# Mutating an antibody Fv against an acyl carrier protein

The target is an acyl carrier protein from Alphaproteobacteria. The antibody Fv sits on a mostly helical surface toward the target's C-terminal end, with loop residues at the edges.

Target sequence: MNMDTVSERMSRVMAAKMQVAPDRITSSARLDELGATSIDMVETIMALEDEFKVEIPDAAAEKFHTVGDVEAFLSSRERMKRESSETAPGPNLAR

Starting Fv: VH: QVQLVQSGAELKKPGASVKLSCKASGYTFTDYIMSWVKQATGQGLEWIGEIDPSSGRSYYNEKFKGRATLTADKSTSTAYMELRSLRSEDSAVYFCARQDFTLIFAIWGTGTTVTVSS VL: DIQMTQSPSSLSASVGDRVTITCKASDHISIKLAWYQQKPGQAPRLLISGASTRETGVPSRFSGSGTGKDYTLTISSLQPEDFATYYCQQFKDDLLTFGGGTKVEIK

This is the structural model for those sequences.
Amino acid sequence: MNMDTVSERMSRVMAAKMQVAPDRITSSARLDELGATSIDMVETIMALEDEFKVEIPDAAAEKFHTVGDVEAFLSSRERMKRESSETAPGPNLAR
Amino acid sequence: QVQLVQSGAELKKPGASVKLSCKASGYTFTDYIMSWVKQATGQGLEWIGEIDPSSGRSYYNEKFKGRATLTADKSTSTAYMELRSLRSEDSAVYFCARQDFTLIFAIWGTGTTVTVSS
Amino acid sequence: DIQMTQSPSSLSASVGDRVTITCKASDHISIKLAWYQQKPGQAPRLLISGASTRETGVPSRFSGSGTGKDYTLTISSLQPEDFATYYCQQFKDDLLTFGGGTKVEIK
């Protein structure tokens, strides 16, 4: 069970994949100013998908300009996952 | 051109239910979360909740949880909000709004006026 | 939950005036704030995201600023089409909340 916030988990992945100091990863920080190459961005998106077990559509990735944009997307997906786990029992389709 | 077209005005009595529709066109319906927002006459905006049309998952403002139900029909690209046990304070304009990937609302529906009166 | 306190609730102004509207959040929202304009009978229109980023097509007379808990929308020279109600919205928390609105009326 991961007890870290969305921001903490996201920042850890971004710092590692973009090779930047964690204190550079603020909500207002622009992704293109963090020095990320297009290859670094693809790898960062893939790592975020793996960390959060979420799909990030190309349309969403194209809209990300700041760290805060990424955080907002991930936060939205996380709250709906949490709500569905608690309130929407899955169909019992097991054999 | 992206459009959200909502169903027509509703007149209801206290205790009834209402189900509002929001038909999306001009984009891939399942790519974006849909939110619903209430605006009582002459008042501010209040977020009701959201639904992901691709999964059917939803998240509610606690104030509306238990009375509001959000659904989506992928085959018709239509989102729905049902509000049960209507009261006079539910009289409002209800908007659907397509949630941008960063949780802001650039695309809004036309709004549906619900009037609850005895 | 994060409450947004918007002030003033209404103001009267003339064409050409500089107008400043404020929103105070009950907790730090780290610039996760948007501003909307709404005219009677219409849906809200997004003006500014990320506290200060103007949306495409929004005139440069609209500007946003702020950090932490305190945010402002400024209209540098009010035009006839700017008489409307303005709302802030925070998106830091799971519960999305709006300010109470500021109605800008012709003097």

HC and LC mark the binder's heavy and light chains, each numbered sequentially, and residues without a chain label belong to the target. Every structure and binding change here is a computational prediction, not an observation.

At the start, HC CDR3 lies against A59, A60, D69, A72, F73 and S76, while HC CDR1 and CDR2 gather around M80. Salt bridges join HC E50 to R79, HC K65 to E83, LC K32 to E71 and LC D94 to R82. Each round mutates the parent, meaning the best design so far.

## Round 1: LC D to E at position 94

In silico, this CDR3 mutation should lower affinity for the target. Glutamate keeps the aspartate's backbone hydrogen bond and packing with R79, and its salt bridge to R82, but HC D52 loses contact with M80. The longer side chain may preserve its own pairing by shifting the fit elsewhere.

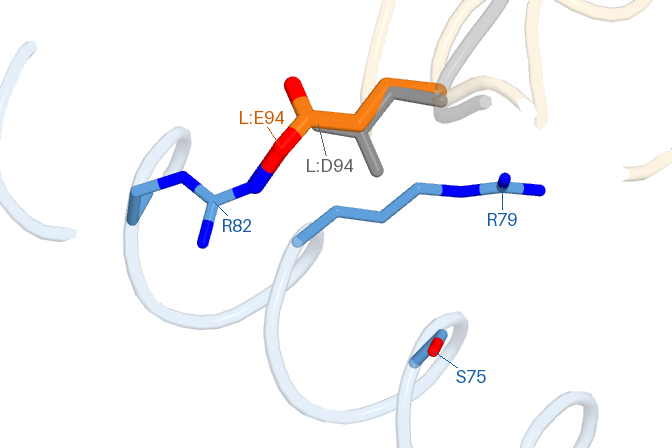
LC D to E at position 94, with the old side chain gray, the new one orange, and target S75, R79 and R82 blue. The close-ups each come from a single predicted structure, whose polar contacts are dashed; the text follows the consensus of the predictions, so the two can differ.

## Round 2: HC Y to Q at position 59, LC D to N at position 93

What this pair does to predicted binding, relative to the parent, is reduce it. In HC CDR2, glutamine still rests against R79 and E83, while LC position 93 only grazes R79 either way. HC R57 gains a hydrogen bond to S84, and HC D52 leaves M80. Losing either the ring or the negative charge could be responsible.

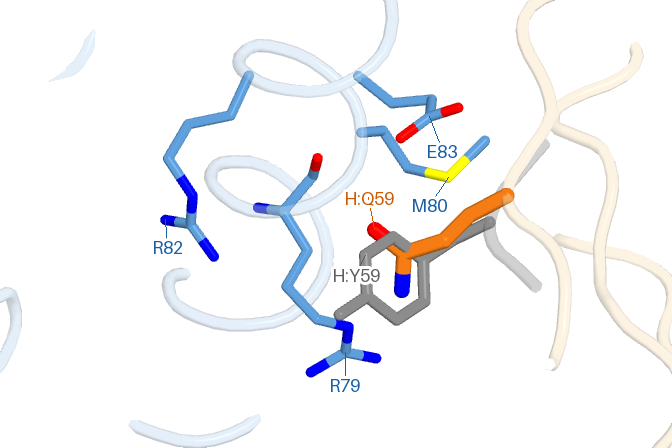
HC Y to Q at position 59, with target R79, M80, R82 and E83.

## Round 3: HC Q to L at position 99

After this CDR3 mutation, the binder is expected to hold the target about as tightly as the parent does. Leucine gives up glutamine's hydrogen bond to S76, while a backbone hydrogen bond appears between HC F101 and F73. The changes may offset each other, and the parent stays.

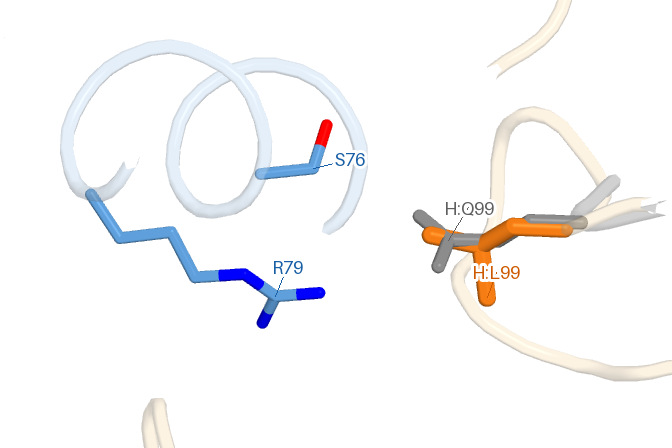
HC Q to L at position 99, beside target S76 and R79.

## Round 4: HC D to S at position 31

The computed outcome against the parent is a wash. This CDR1 aspartate only brushes R77 and serine makes no lasting contact, so there seems little to lose.

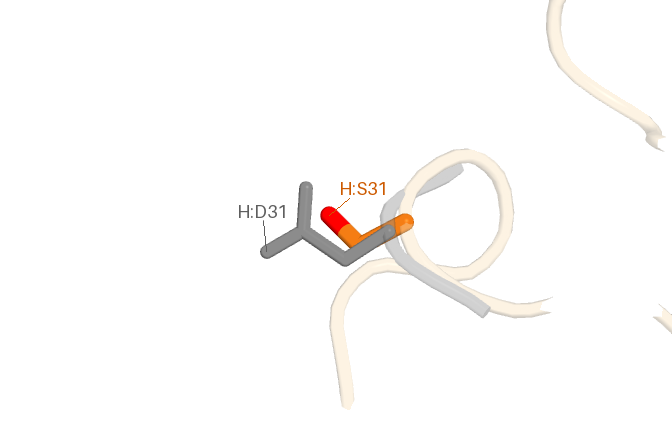
HC D to S at position 31, with no target residue near enough to draw.

## Round 5: HC S to T at position 58

In silico, this mutation should not alter affinity. Both residues sit at the fringe of M80 and E83, where threonine's extra methyl apparently finds nothing useful to cover.

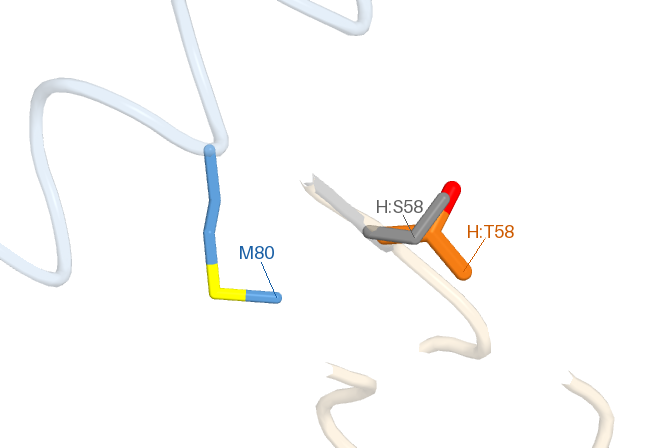
HC S to T at position 58, near target M80.

## Round 6: LC I to S at position 31

This CDR1 variant does essentially nothing to modelled binding. Isoleucine leans on S28, whereas serine has no stable partner. That contact looks dispensable in this parent, but the mutation is not kept.

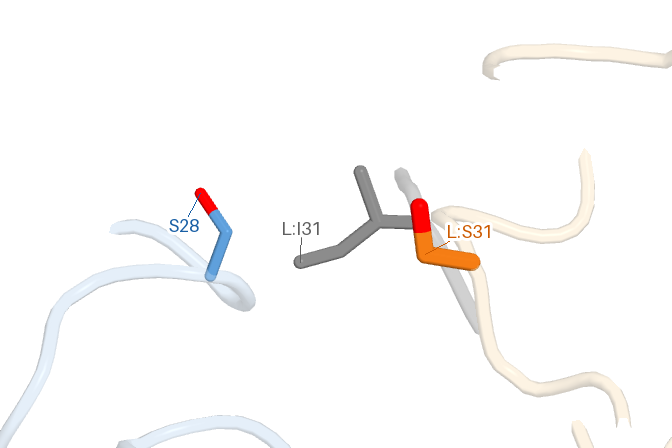
LC I to S at position 31, beside target S28.

## Round 7: HC D to S at position 52

With serine here, the binder is predicted to hold on more loosely than the parent does. The CDR2 aspartate lies against M80. The variant cannot be placed reliably on the target, so its contacts offer no explanation.

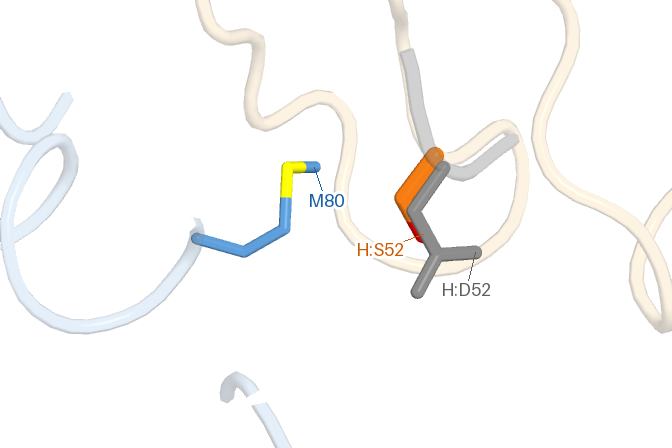
HC D to S at position 52, with target M80.

## Round 8: LC D to Y at position 94

The predicted result, compared with the parent, is a large loss. Tyrosine cannot replace aspartate's salt bridge to R82, and its ring may fit poorly beside R79. That is chemical inference, since no dependable binding geometry emerges. Together with round 1, it suggests that both charge and size matter here.

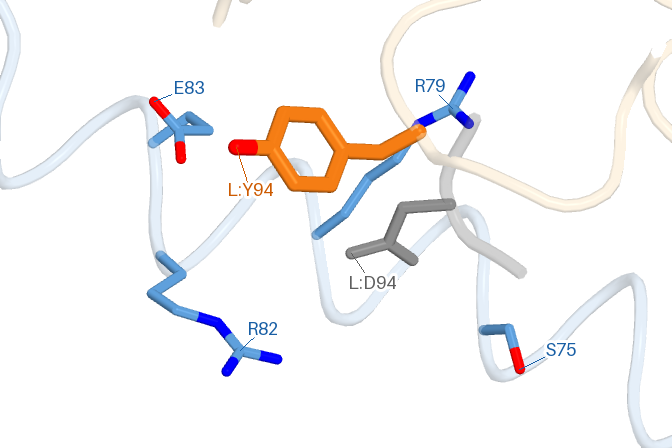
LC D to Y at position 94, among target S75, R79, R82 and E83.

## Round 9: HC D to N at position 100

In silico, this CDR3 mutation should weaken binding. The aspartate scarcely reaches K63, but opposite charges attract without close contact, and neutral asparagine would forfeit that pull. The variant's placement is too uncertain to confirm this. The starting design remains the parent.

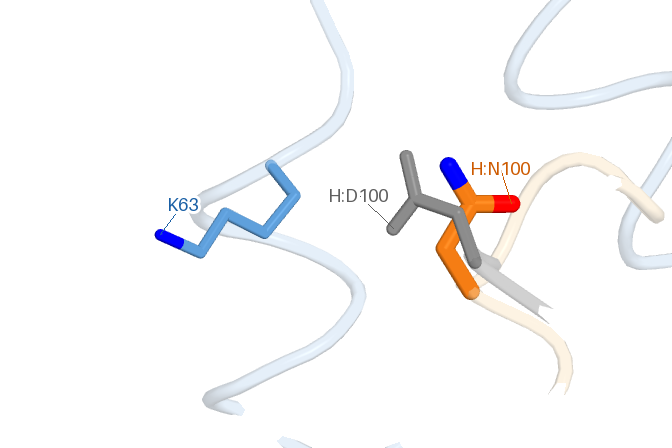
HC D to N at position 100, near target K63.

## Round 10: HC A to D at position 106, LC S to D at position 30

What these mutations do to predicted binding is improve it. LC D30 hydrogen-bonds to S27 and settles against it, where serine only skimmed it. HC position 106 has no steady contact before or after. Elsewhere, LC K32 gains a hydrogen bond to S27, HC R57 meets K81, and HC Q99 loses its bond to S76.

Closer engagement of the S27 loop is a plausible cause, although neither mutation is tested alone. Both carry forward.

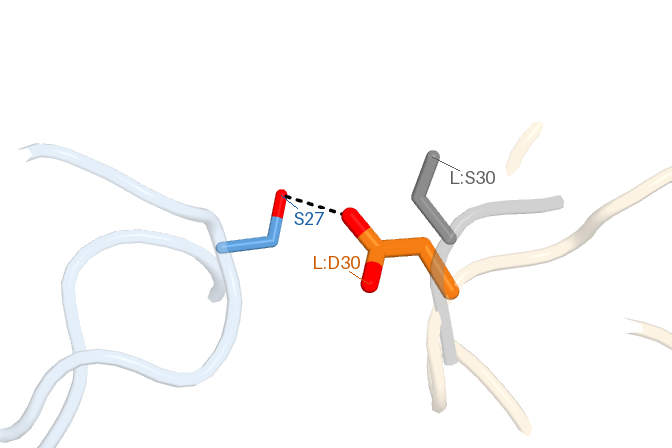
LC S to D at position 30, beside target S27.

## Round 11: LC K to F at position 32

After this CDR1 mutation, the modelled binder grips the target more tightly than the parent does. Lysine's salt bridge to E71 and hydrogen bond to S27 give way to a ring lying across S27, G68 and E71. LC D30 also loses its hydrogen bond to S27.

Glycine has no side chain, so G68 probably leaves a shallow patch that suits a flat ring, and covering it may outweigh the lost polar bonds. This becomes the parent.

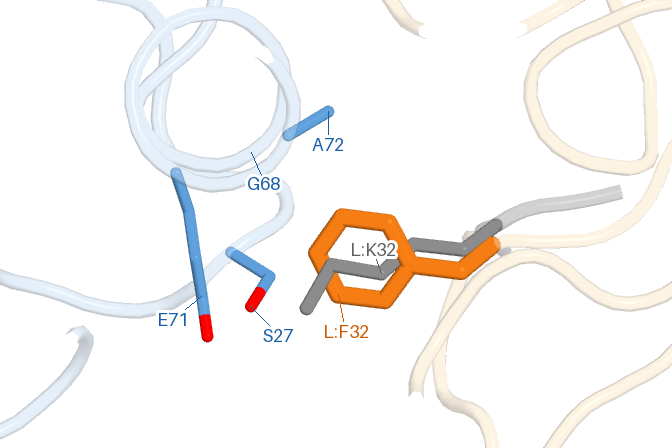
LC K to F at position 32, with target S27, G68, E71 and A72.

## Round 12: HC E to D at position 50, HC R to G at position 57

Set against the parent, the computed outcome is a wash. The shorter acid keeps the R79 salt bridge and M80 contact, while glycine surrenders arginine's packing against M80 and K81. HC Y59 also leaves M80, but HC T102 reaches A72 and LC D94 gains a backbone hydrogen bond to R79, perhaps compensating. Neither mutation is kept.

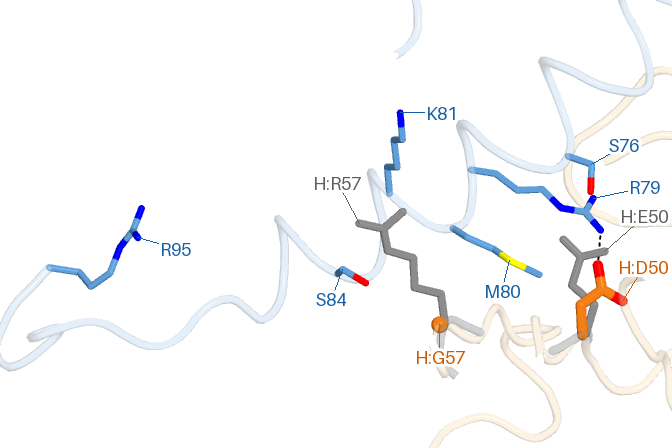
HC E to D at position 50 and R to G at position 57, with target R79, M80 and K81.

## Round 13: HC T to Q at position 102, LC D to H at position 30

In silico, this pair should lower affinity. Glutamine lies against D69 as threonine does, histidine loses aspartate's faint touch on S27, and HC Y59 comes off M80. These modest differences do not clearly explain the loss or assign it to either mutation.

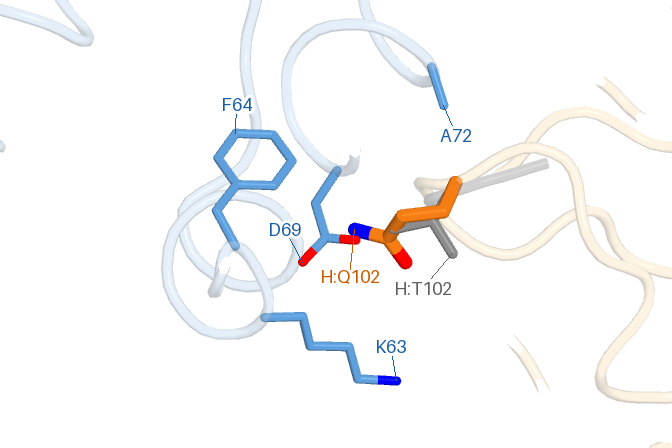
HC T to Q at position 102, with target K63, F64, D69 and A72.

## Round 14: HC L to G at position 103

Relative to the parent, this variant improves predicted binding. Leucine rests on A72 and S76, whereas glycine hardly reaches A72. Its neighbours gain, however: HC Q99 recovers its hydrogen bond to S76, HC F101 meets P57, and LC F32 extends onto A72. HC Y59 loses M80.

Removing bulk, or freeing the CDR3 backbone, may let the surrounding residues seat better. The glycine carries forward.

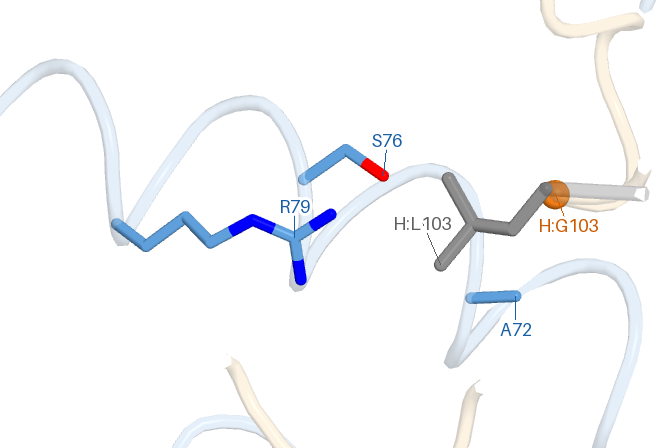
HC L to G at position 103, near target A72, S76 and R79.

## Round 15: LC I to T at position 31

With threonine here, the binder is expected to hold on more loosely than the parent does. Isoleucine now covers both S27 and S28, while threonine only grazes S27, and HC F101 slips off P57. Serine is tolerated in round 6, so the isoleucine may matter more now that its neighbours have changed. It stays.

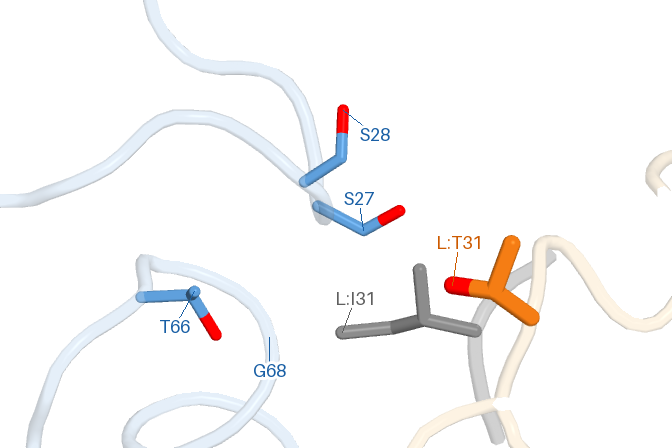
LC I to T at position 31, with target S27, S28, T66 and G68.

## Round 16: HC S to T at position 58, LC D to N at position 30

The modelled outcome against the parent is a large loss. HC position 58 remains peripheral, near M80. LC N30 turns a slight touch on S27 into a hydrogen bond, but LC D94 loses a salt bridge that it makes to R79 in the parent.

The HC mutation is neutral alone in round 5, which casts suspicion on removing the LC charge. That test uses an earlier parent, however, so the blame is uncertain.

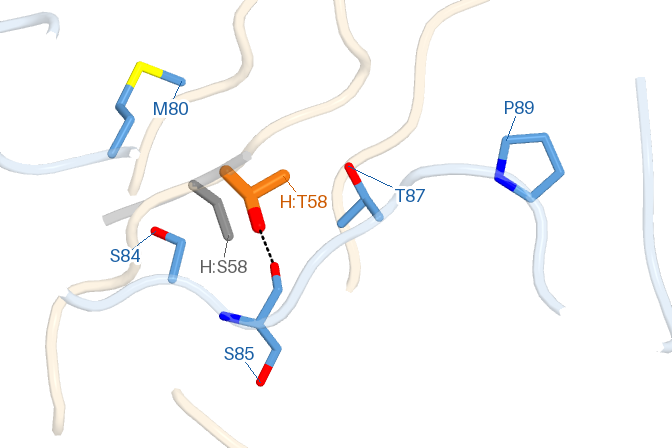
HC S to T at position 58, with target M80, S84, S85 and T87.

## Round 17: HC Q to L at position 99, HC I to P at position 104

In silico, these CDR3 mutations should raise affinity. Leucine again gives up the S76 hydrogen bond, and HC position 104 has no steady contact as either residue. HC D31 gains a backbone hydrogen bond to R77 and HC D100 closes against K63, while HC R57 leaves K81 and LC D94 loses its R79 salt bridge.

Since the leucine alone is neutral in round 3, proline may help by shaping the loop, though the intervening mutations could also matter. Both are kept. Losing the R79 bridge is evidently tolerable here, which makes it a doubtful explanation for round 16.

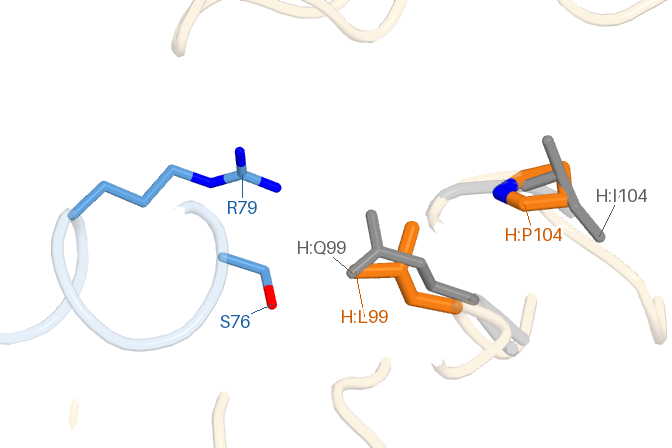
HC Q to L at position 99 and I to P at position 104, with target S76 and R79.

## Round 18: HC T to L at position 102, LC F to Q at position 32

What this pair does to computed binding is reduce it sharply. Leucine retains threonine's contacts with K63 and D69 and adds F64. Glutamine merely skims G68, E71 and A72, which the ring covers along with S27. HC D31 also leaves P57, and HC I33 and HC D52 leave M80. Losing the ring is a likely cause, but the leucine could also disturb the fit. The parent stays.

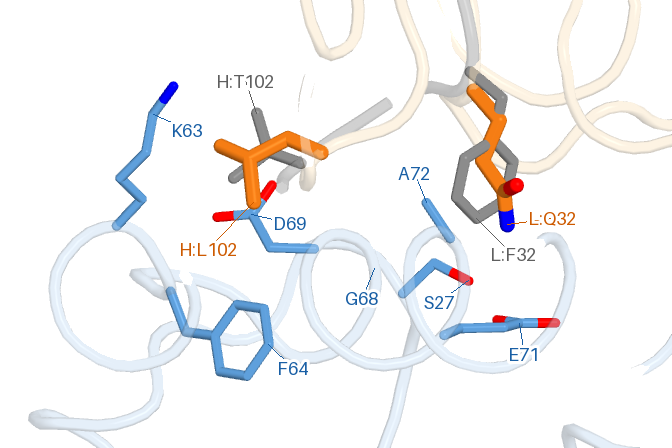
HC T to L at position 102 and LC F to Q at position 32, with target K63, F64, G68, D69, E71 and A72.

## The final design

The best design comes from round 17 and is predicted to bind far better than the start, with a confidently modelled interface. It carries HC L99, HC G103, HC P104, HC D106, LC D30 and LC F32.

Final Fv: VH: QVQLVQSGAELKKPGASVKLSCKASGYTFTDYIMSWVKQATGQGLEWIGEIDPSSGRSYYNEKFKGRATLTADKSTSTAYMELRSLRSEDSAVYFCARLDFTGPFDIWGTGTTVTVSS VL: DIQMTQSPSSLSASVGDRVTITCKASDHIDIFLAWYQQKPGQAPRLLISGASTRETGVPSRFSGSGTGKDYTLTISSLQPEDFATYYCQQFKDDLLTFGGGTKVEIK

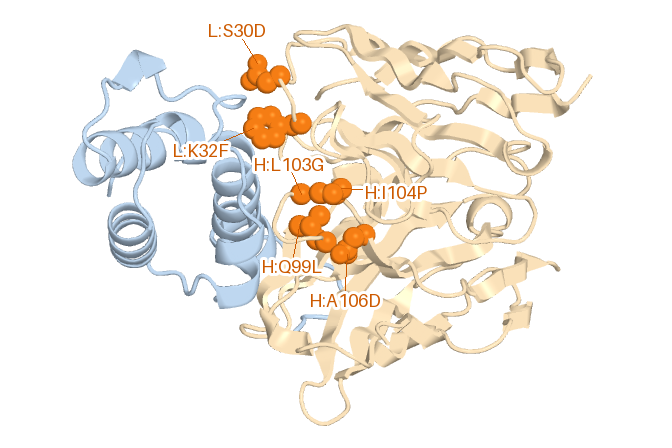
The final complex, with the target pale blue, the binder pale orange, and side chains that differ from the start as orange spheres.

## What this target wants from a binder

The predictions favor aromatic rings on the helical face: LC F32 over S27, G68, E71 and A72, supported by the unmutated HC F101 on A59, A60 and F73 and LC F91 on A72. HC I33, HC D52 and HC Y59 surround M80, and LC I31 covers the S27 loop.

They also favor acids opposite the target's basic residues: short aspartates at LC 94 for R82 and HC 100 for K63, and an acid at HC 50 for R79, where either length appears workable. LC K92 supplies the countercharge to E71. In HC CDR3, fit seems to count for more than direct contact, with glycine preferred to leucine at HC 103, and HC L99 and HC P104 favored together.

The changes to avoid, by these predictions, are enlarging LC D94, shrinking HC D52 to serine, neutralizing HC D100, and putting threonine at LC 31 beside the new ring. Replacing LC D30, LC F32 or HC Y59 also looks risky, although those losses all come from paired mutations.